# Substitutions in a minibinder against an L,D-TPase catalytic domain-containing protein

The target is an L,D-TPase catalytic domain-containing protein.

Target sequence: MHTAISAKFINITAAALMGSALLFGANAAHAANSIVARVSLSQQVMEVSVDGRPTFAWKVSTGDRAHVTPTGSFKPTRMHEMWYSKKYDNAPMPHSVFFSGGYAVHATYAIKRLGQPASHGCVRLHPDNAADFYQLVETFGAANTSIVIVK

Starting minibinder: MEISEETEKKIREFFEKNIKPYLKENYGKEVSFEEFLEVAKSNPDFADYVLDVIEKFEGNLPEKIKEQRLEILMAYIEPELKKKFGKKKYLFF

The two are predicted to dock like this:
């Protein structure tokens, strides 16, 4: 069983209820427990749908011209409330959701740079938004989350 | 980077009220406002984030959210303090 929350209802309060659905061979209830985070490299926006309903639209910073963020469809591979990047001088990566090798969705303090490519390939979010995304993935599960990165 | 006297006052008040006690209570460390301010002056992105946190801290926030924001600030400032003032003085971990 699953509860779908409309985009209009969620975009203001961010109040999430757990929920789900029954299985009868129709449009299966499994699809009702899903998160799709769609990242547009050209627009520098992440759009998050919960159970097929648009819920958030957040500015991001993805990889710069020298470190282009990979496009494709990914699932979370590991998550850390705090991660320190060995490659980048132990730089903190709060609320990291890794999706392909060393690429992750995580918080950045460079909030004025959001909306333009500025990373070494990771998808950067405002810290409040990174925490919200982390909580969604934690609640729904990695297997029910898709991170889709497009041009 | 330039920080106006008014902005510096806002940052000092927030630091003394929230950051300094958090550092002492959770890490057993003391960081002076002057050291904190030097990090902010040398890192405009960090300074902008500190101001965003201050502005949003005025609301009636749940304590868990306040702690999360302070913890994130601390994770960001610790490497910068090590770079600027030396690792031995600011080993948090």
């Amino acid at each position: 069983m699953h509860t779908a929350i409309s985009a209009k209802f969620i975009n203001i309060t961010a109040a999430a209820l757990m929920g789900s659905a029954l299985l009868f061979g129709a449009n299966a209830a499994h699809a009702a427990n899903s998160i799709v985070a769609r990242v547009s490299l050209s627009q520098q926006v992440m759009e998050v749908s919960v159970d097929g309903r648009p819920t958030f639209a957040w500015k991001v910073s993805t990889g710069d011209r020298a470190h282009v963020t990979p496009t494709g469809s990914f699932k979370p591979t590991r998550m850390h409330e705090m991660w320190y990047s060995k490659k980048y001088d132990n730089a903190p990566m709060p609320h990291s959701v890794f999706f392909s090798g060393g690429y992750a969705v995580h918080a950045t303090y460079a909030i004025k740079r959001l909306g333009q490519p500025a990373s070494h390939g990771c998808v950067r979010l405002h810290p409040d938004n990174a925490a919200d995304f982390y909580q969604l993935v934690e609640t729904f599960g990695a297997a029910n989350t898709s991170i889709v990165i497009v041009k | 980077m330039e920080i106006s006297e008014e902005t510096e006052k806002k940052i000092r008040e927030f630091f003394e009220k929230n950051i300094k006690p958090y550092l002492k209570e959770n890490y057993g460390k003391e960081v002076s406002f002057e050291e904190f301010l030097e990090v902010a002056k040398s890192n405009p992105d960090f300074a902008d984030y500190v101001l965003d946190v201050i502005e949003k801290f005025e609301g009636n926030l749940p304590e868990k959210i306040k702690e999360q924001r302070l913890e994130i600030l601390m994770a960001y400032i610790e490497p910068e303090l090590k770079k600027k003032f030396g690792k031995k003085k600011y080993l948090f971990f």

All structures and effects on binding described here are computed predictions, not measurements.

## Step 1: p.Phe46Leu/p.Asp52Val

The p.Phe46Leu/p.Asp52Val variant is predicted to bind far more weakly than the starting sequence, which remains the working design.

Both positions lie in binder helix 3. Phe46 rests against target Tyr109, while Asp52 touches target Ile111 and hydrogen-bonds to His126. Leucine gives up the aromatic ring, and valine cannot make that hydrogen bond. The variant has no reliable placement on the target, and either substitution could be responsible.

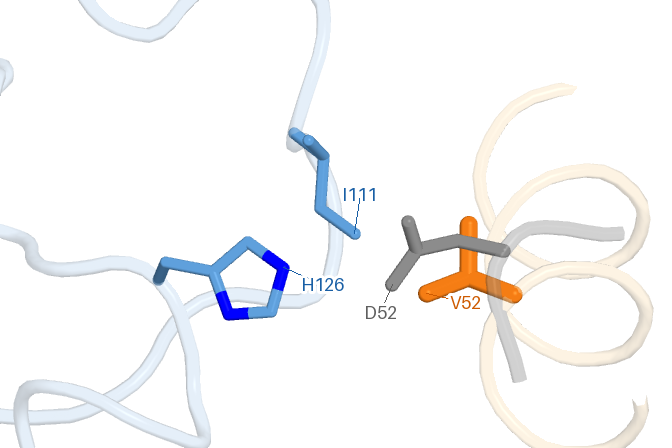
Position 52 in p.Asp52Val beside target Ile111 and His126, with the old side chain gray, the new one orange and target residues blue. Each close-up shows one of several predicted models, with close polar atoms joined by dashes; the text counts only contacts that most of the models share.

## Step 2: p.Tyr49Phe/p.Glu80Tyr

After p.Tyr49Phe/p.Glu80Tyr, the modelled interface is plausibly much less stable, so the pair is dropped.

Binder Tyr49, in helix 3, lies against target Tyr109, Ile111 and Pro127. Phenylalanine keeps its ring but lacks the hydroxyl. In helix 4, binder Glu80 only grazes target Tyr109, and tyrosine replaces its charge with a bulky ring. No convincing complex emerges to show which change matters.

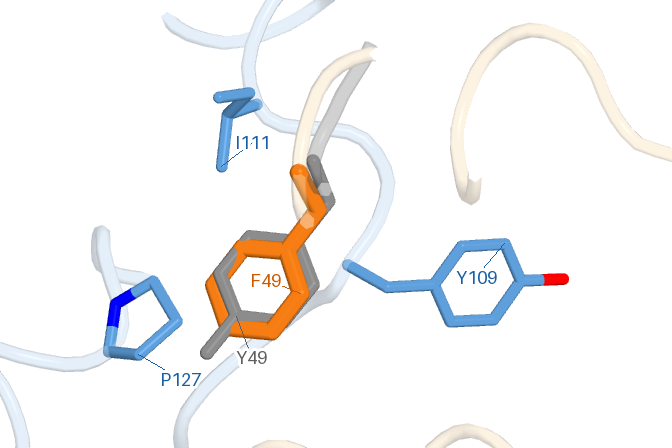
The p.Tyr49Phe substitution with target Tyr109, Ile111 and Pro127.

## Step 3: p.Tyr49Phe/p.Tyr76Arg

The expected effect of p.Tyr49Phe/p.Tyr76Arg on affinity is strongly detrimental, and the working design stands.

Binder Tyr76, in helix 4, fits against target Pro92, Pro94, Thr108 and Tyr109 and hydrogen-bonds to the backbone of Ala107 and Thr108. A flexible, charged arginine seems a poor replacement for a flat ring among prolines. However, the binding mode becomes uncertain, and the lost hydroxyl at binder position 49 may contribute.

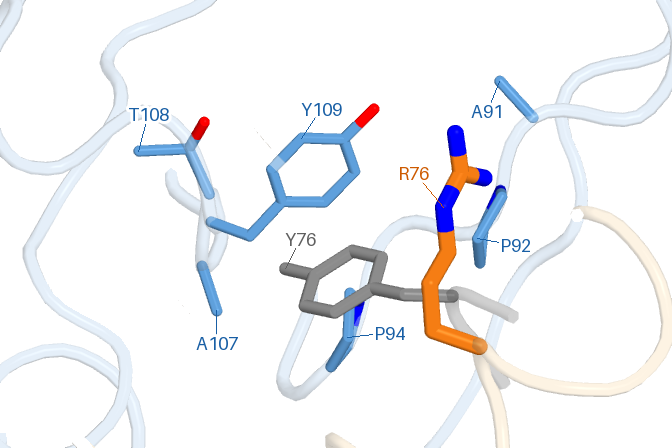
The p.Tyr76Arg variant overlaid on the earlier pose, with target Ala91, Pro92, Pro94, Ala107, Thr108 and Tyr109.

## Step 4: p.Glu80Val

Compared with the working design, p.Glu80Val is predicted to bind far more weakly and is not kept.

This substitution alone leaves the binder without a dependable pose. The faint contact between binder Glu80 and target Tyr109 does not explain so large an effect. Valine branches close to the backbone and is less suited to helices, which might disturb helix 4.

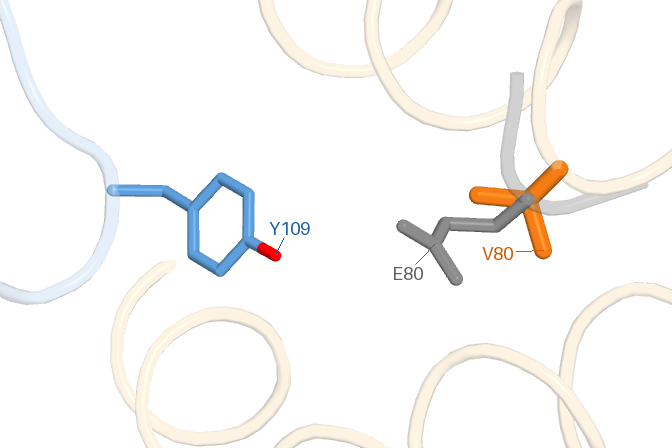
The p.Glu80Val variant overlaid on the earlier pose, with target Tyr109.

## Step 5: p.Pro79Phe

With p.Pro79Phe, the computed interface is plausibly far more stable, and this variant becomes the working design.

Binder Pro79, in helix 4, scarcely reaches target Pro92. Phenylalanine spreads over Asn90, Ala91 and Pro92 on a target strand, and neighbouring binder Glu80 now settles against target Tyr109. The gain probably comes from the surface the ring covers. Removing proline may also steady the helix by restoring a backbone hydrogen-bond donor.

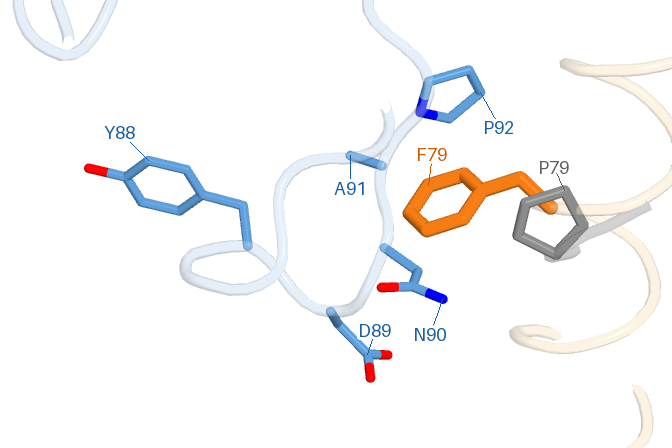
The p.Pro79Phe substitution with target Tyr88, Asp89, Asn90, Ala91 and Pro92.

## Step 6: p.Gln68Asn/p.Phe79Leu

For p.Gln68Asn/p.Phe79Leu, the predicted effect on affinity is very detrimental, so Gln68 and Phe79 stay.

Binder Gln68, in helix 4, leans on target His95, whereas the shorter asparagine only brushes His95, Pro127 and Ala131. Binder Leu79 holds target Ala91 and Pro92 but misses Asn90. Binder Ala75 gains contact with target Met82, but binder Asp52, Lys56 and Ile72 lose their links to target His126, Asp128 and His95, respectively. Shorter side chains at both positions seem to loosen the wider interface.

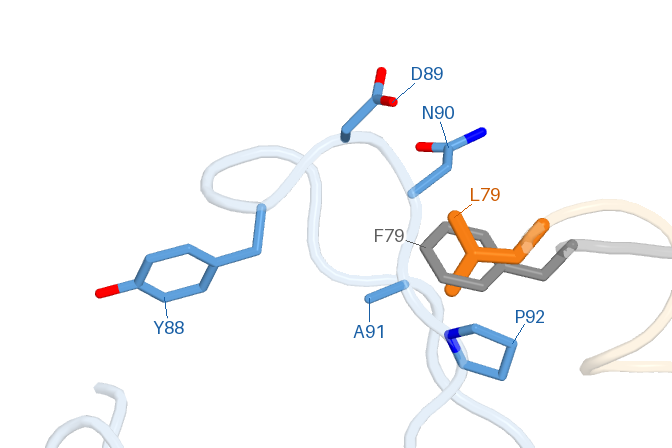
The p.Phe79Leu substitution with target Tyr88, Asp89, Asn90, Ala91 and Pro92.

## Step 7: p.Arg69Leu

The p.Arg69Leu variant is expected to bind much more weakly than the working design and is set aside.

Binder Arg69, in helix 4, forms a salt bridge with target Asp128. Leucine makes no lasting contact. In helix 3, binder Tyr49 and Asp52 also leave target Ile111, and Asp52 loses its hydrogen bond to target His126. The charge pair therefore appears to help position both helices.

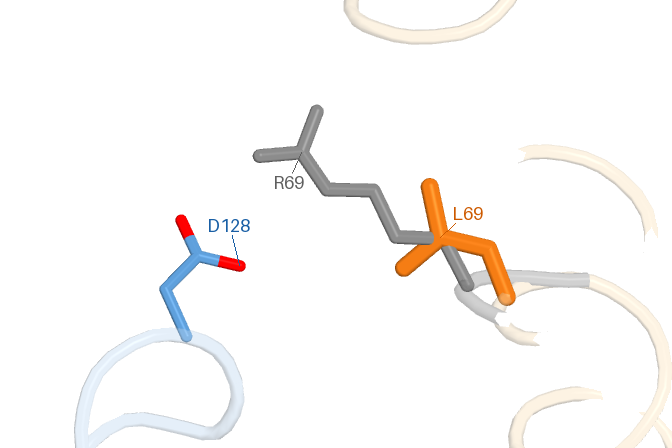
The p.Arg69Leu substitution with target Asp128.

## Step 8: p.Tyr76Gln/p.Phe79Leu

Following p.Tyr76Gln/p.Phe79Leu, the predicted interface is plausibly far less stable, and neither change is carried forward.

The pair removes the binder's aromatic cover from a target surface formed by Asn90, Ala91, Pro92, Pro94, Thr108 and Tyr109. Polar glutamine and the smaller leucine presumably cannot replace it. With no trustworthy pose, their separate effects remain unknown.

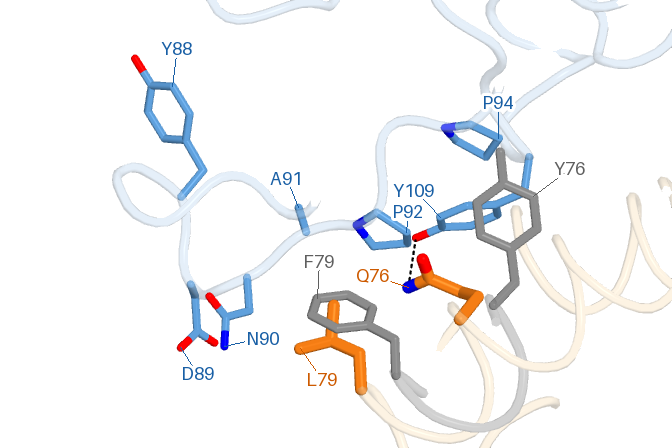
The p.Tyr76Gln/p.Phe79Leu pair with target Tyr88, Asp89, Asn90, Ala91, Pro92, Pro94 and Tyr109.

## Step 9: p.Asp48Tyr/p.Tyr49Ile

The computed effect of p.Asp48Tyr/p.Tyr49Ile on affinity is severely detrimental, leaving the working design unchanged.

Binder Asp48, in helix 3, lies against target Lys112, and tyrosine removes that charge complementarity. Isoleucine at binder position 49 lacks the ring that spans target Tyr109, Ile111 and Pro127. Again, no clear binding mode forms. Every variant lacking Tyr49 has fared badly, though each carries a second substitution.

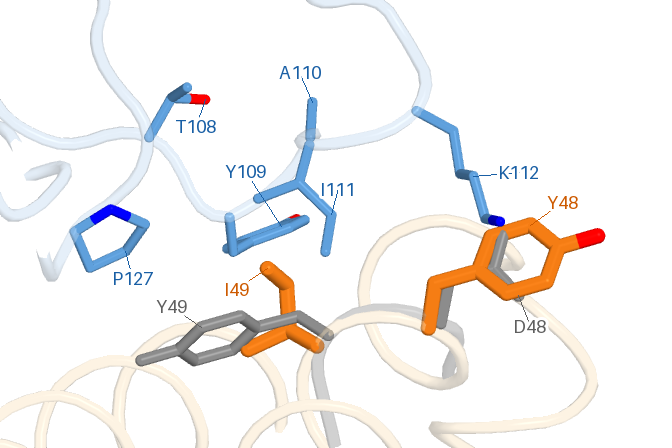
The p.Asp48Tyr/p.Tyr49Ile variant overlaid on the earlier pose, with target Thr108, Tyr109, Ala110, Ile111, Lys112 and Pro127.

## Step 10: p.Gln68Leu

Against the working design, p.Gln68Leu is predicted to bind more weakly, so it is dropped.

Binder Leu68 touches target His95 just as glutamine does, so the contacts do not account for the decline. The site may prefer a side chain with a polar tip.

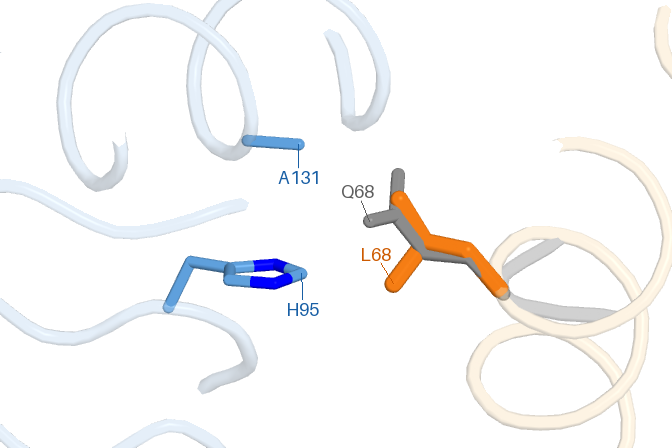
The p.Gln68Leu substitution with target His95 and Ala131.

## Step 11: p.Lys56Gln/p.Glu80Phe

After p.Lys56Gln/p.Glu80Phe, the modelled interface is plausibly about as stable as before, and the pair is not adopted.

Binder Lys56, in helix 3, hydrogen-bonds to target His126 and forms a salt bridge with Asp128. Glutamine only skims them. Binder Phe80 stays against target Tyr109 but lacks glutamate's hydrogen bond to it. Binder Ala75 gains target Met82, while binder Asn43, Ile72 and Tyr76 lose links to target Tyr109, His95 and Thr108, respectively. Either the lost interactions matter little or the new packing offsets them.

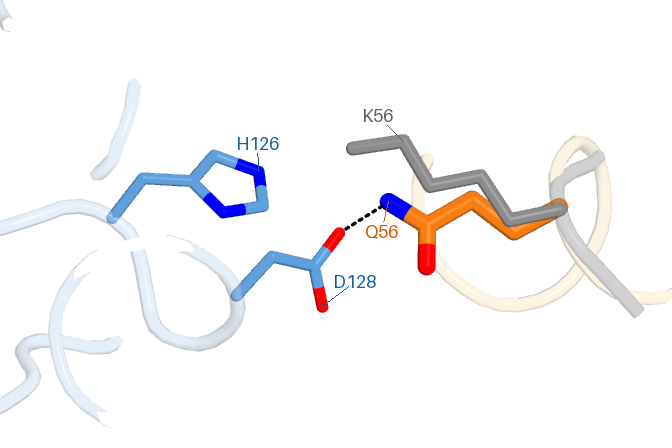
The p.Lys56Gln substitution with target His126 and Asp128.

## Step 12: p.Arg69Lys/p.Leu91Ser

The predicted effect of p.Arg69Lys/p.Leu91Ser on affinity is beneficial, and both substitutions enter the working design.

Binder Lys69 preserves the salt bridge to target Asp128. Binder position 91, in a loop, makes no persistent target contact as leucine or serine. Elsewhere, binder Ile72 gains packing and a backbone hydrogen bond with target Tyr109, and binder Phe79 reaches target Asp89. Binder Asn43 loses its hydrogen bond to target Tyr109, and binder Asp45 packs less on target Tyr109 and Arg113. The binder seems to shift in favor of helix 4, but neither substitution can be credited alone.

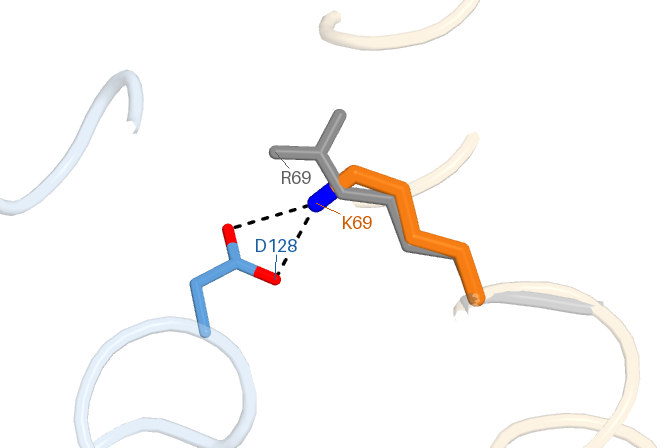
The p.Arg69Lys substitution with target Asp128, the old binder overlaid on the new pose.

## Step 13: p.Gln68Arg

The p.Gln68Arg variant and the working design are expected to bind about equally, so glutamine stays.

Binder Arg68 keeps the contact with target His95 and extends to Ala131, while binder Phe79 slips off target Asp89. A long, polar side chain appears acceptable here, but the extra reach brings no net gain.

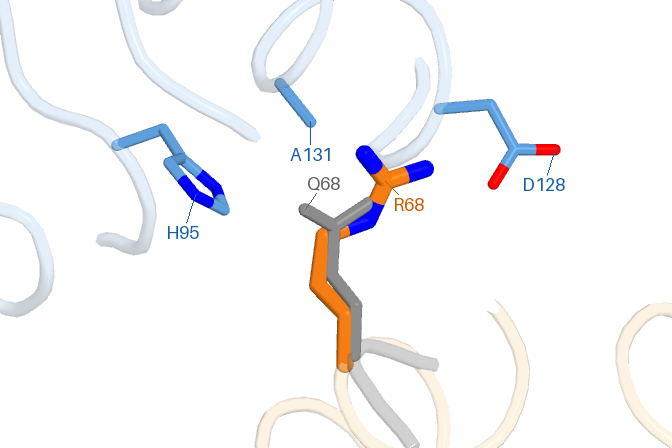
The p.Gln68Arg substitution with target His95, Asp128 and Ala131.

## Step 14: p.Gln68Glu

With p.Gln68Glu, the computed interface is plausibly less stable, and the substitution is discarded.

Binder Glu68 leaves target His95 and hardly meets Ala131, and binder Phe79 again loses target Asp89. Since glutamate is about the size of glutamine, its charge is the likely cause, perhaps through repulsion from target Asp128.

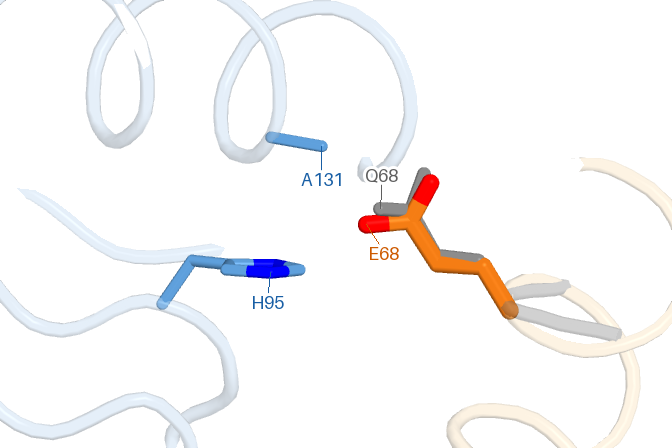
The p.Gln68Glu substitution with target His95 and Ala131.

## Step 15: p.Ala75Met

For p.Ala75Met, the expected effect on affinity is detrimental, so alanine is retained.

Binder Ala75, in helix 4, touches target Pro92, and methionine adds Met82 and Pro94. Yet binder Ile72 loses its hold on target Tyr109, and binder Phe79 leaves target Asp89, while binder Asn43 and Asp45 regain their earlier contacts. This reverses the shift in step 12, suggesting that the extra bulk keeps helix 4 from seating closely.

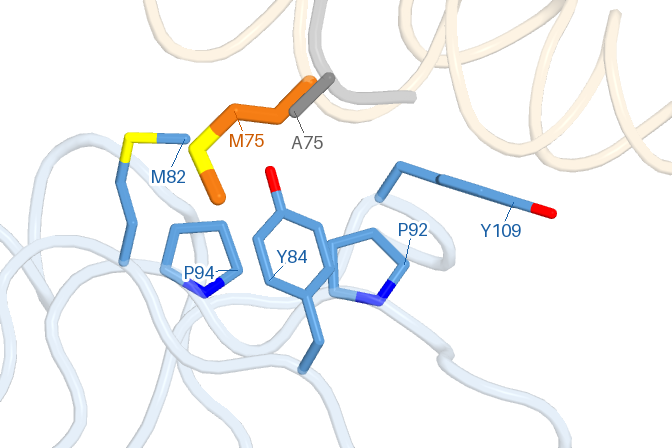
The p.Ala75Met substitution with target Met82, Tyr84, Pro92, Pro94 and Tyr109.

## Step 16: p.Asn60Ser/p.Gln68Arg

The p.Asn60Ser/p.Gln68Arg variant is predicted to bind about as well as the working design, which stays in place.

Binder position 60 lies in a loop and has no stable target contact with either residue. Binder Arg68 again meets target His95 and Ala131, and binder Phe79 loses target Asp89. The match with step 13 suggests that the serine has little effect.

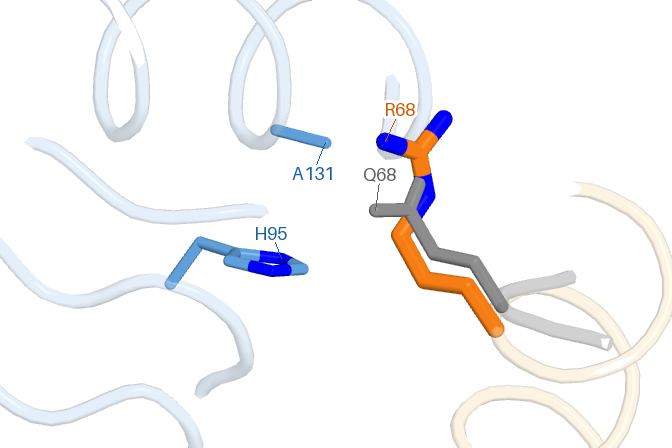
The p.Gln68Arg substitution with target His95 and Ala131.

## What the target wants from a binder

The best design carries p.Arg69Lys/p.Pro79Phe/p.Leu91Ser. It has a confidently modelled interface and is predicted to bind far better than the starting minibinder.

Final sequence: MEISEETEKKIREFFEKNIKPYLKENYGKEVSFEEFLEVAKSNPDFADYVLDVIEKFEGNLPEKIKEQKLEILMAYIEFELKKKFGKKKYSFF

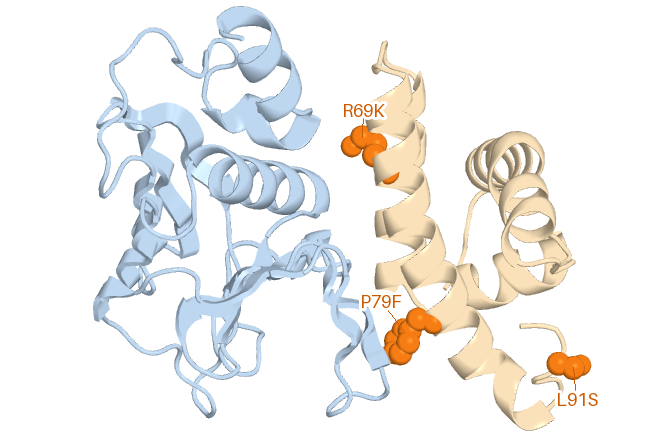
The whole final complex, with the target pale blue, the binder pale orange and side chains that differ from the start as orange spheres.

On binder helix 4, the predictions favor an aromatic ring at 79 over target Asp89 to Pro92, and a positive charge at 69 facing target Asp128. They also favor a small residue at 75 and a long, polar, non-acidic one at 68 beside target His95. Binder Ile72 and Tyr76 cover target Tyr109.

On binder helix 3, the predictions support keeping Phe46, Asp48, Tyr49 and Asp52, although these, like Tyr76, are changed only in pairs. Binder Tyr49 spans target Tyr109, Ile111 and Pro127, while binder Asp52 hydrogen-bonds to target His126 and binder Asp45 pairs with target Arg113. Binder Lys56 seems more negotiable than the charge at 69.

The binder choices predicted to weaken binding include proline at 79, valine at 80, leucine at 69, methionine at 75, and leucine or glutamate at 68. Extra contacts at one position are not enough in themselves, and appear to help only when the rest of the interface stays seated.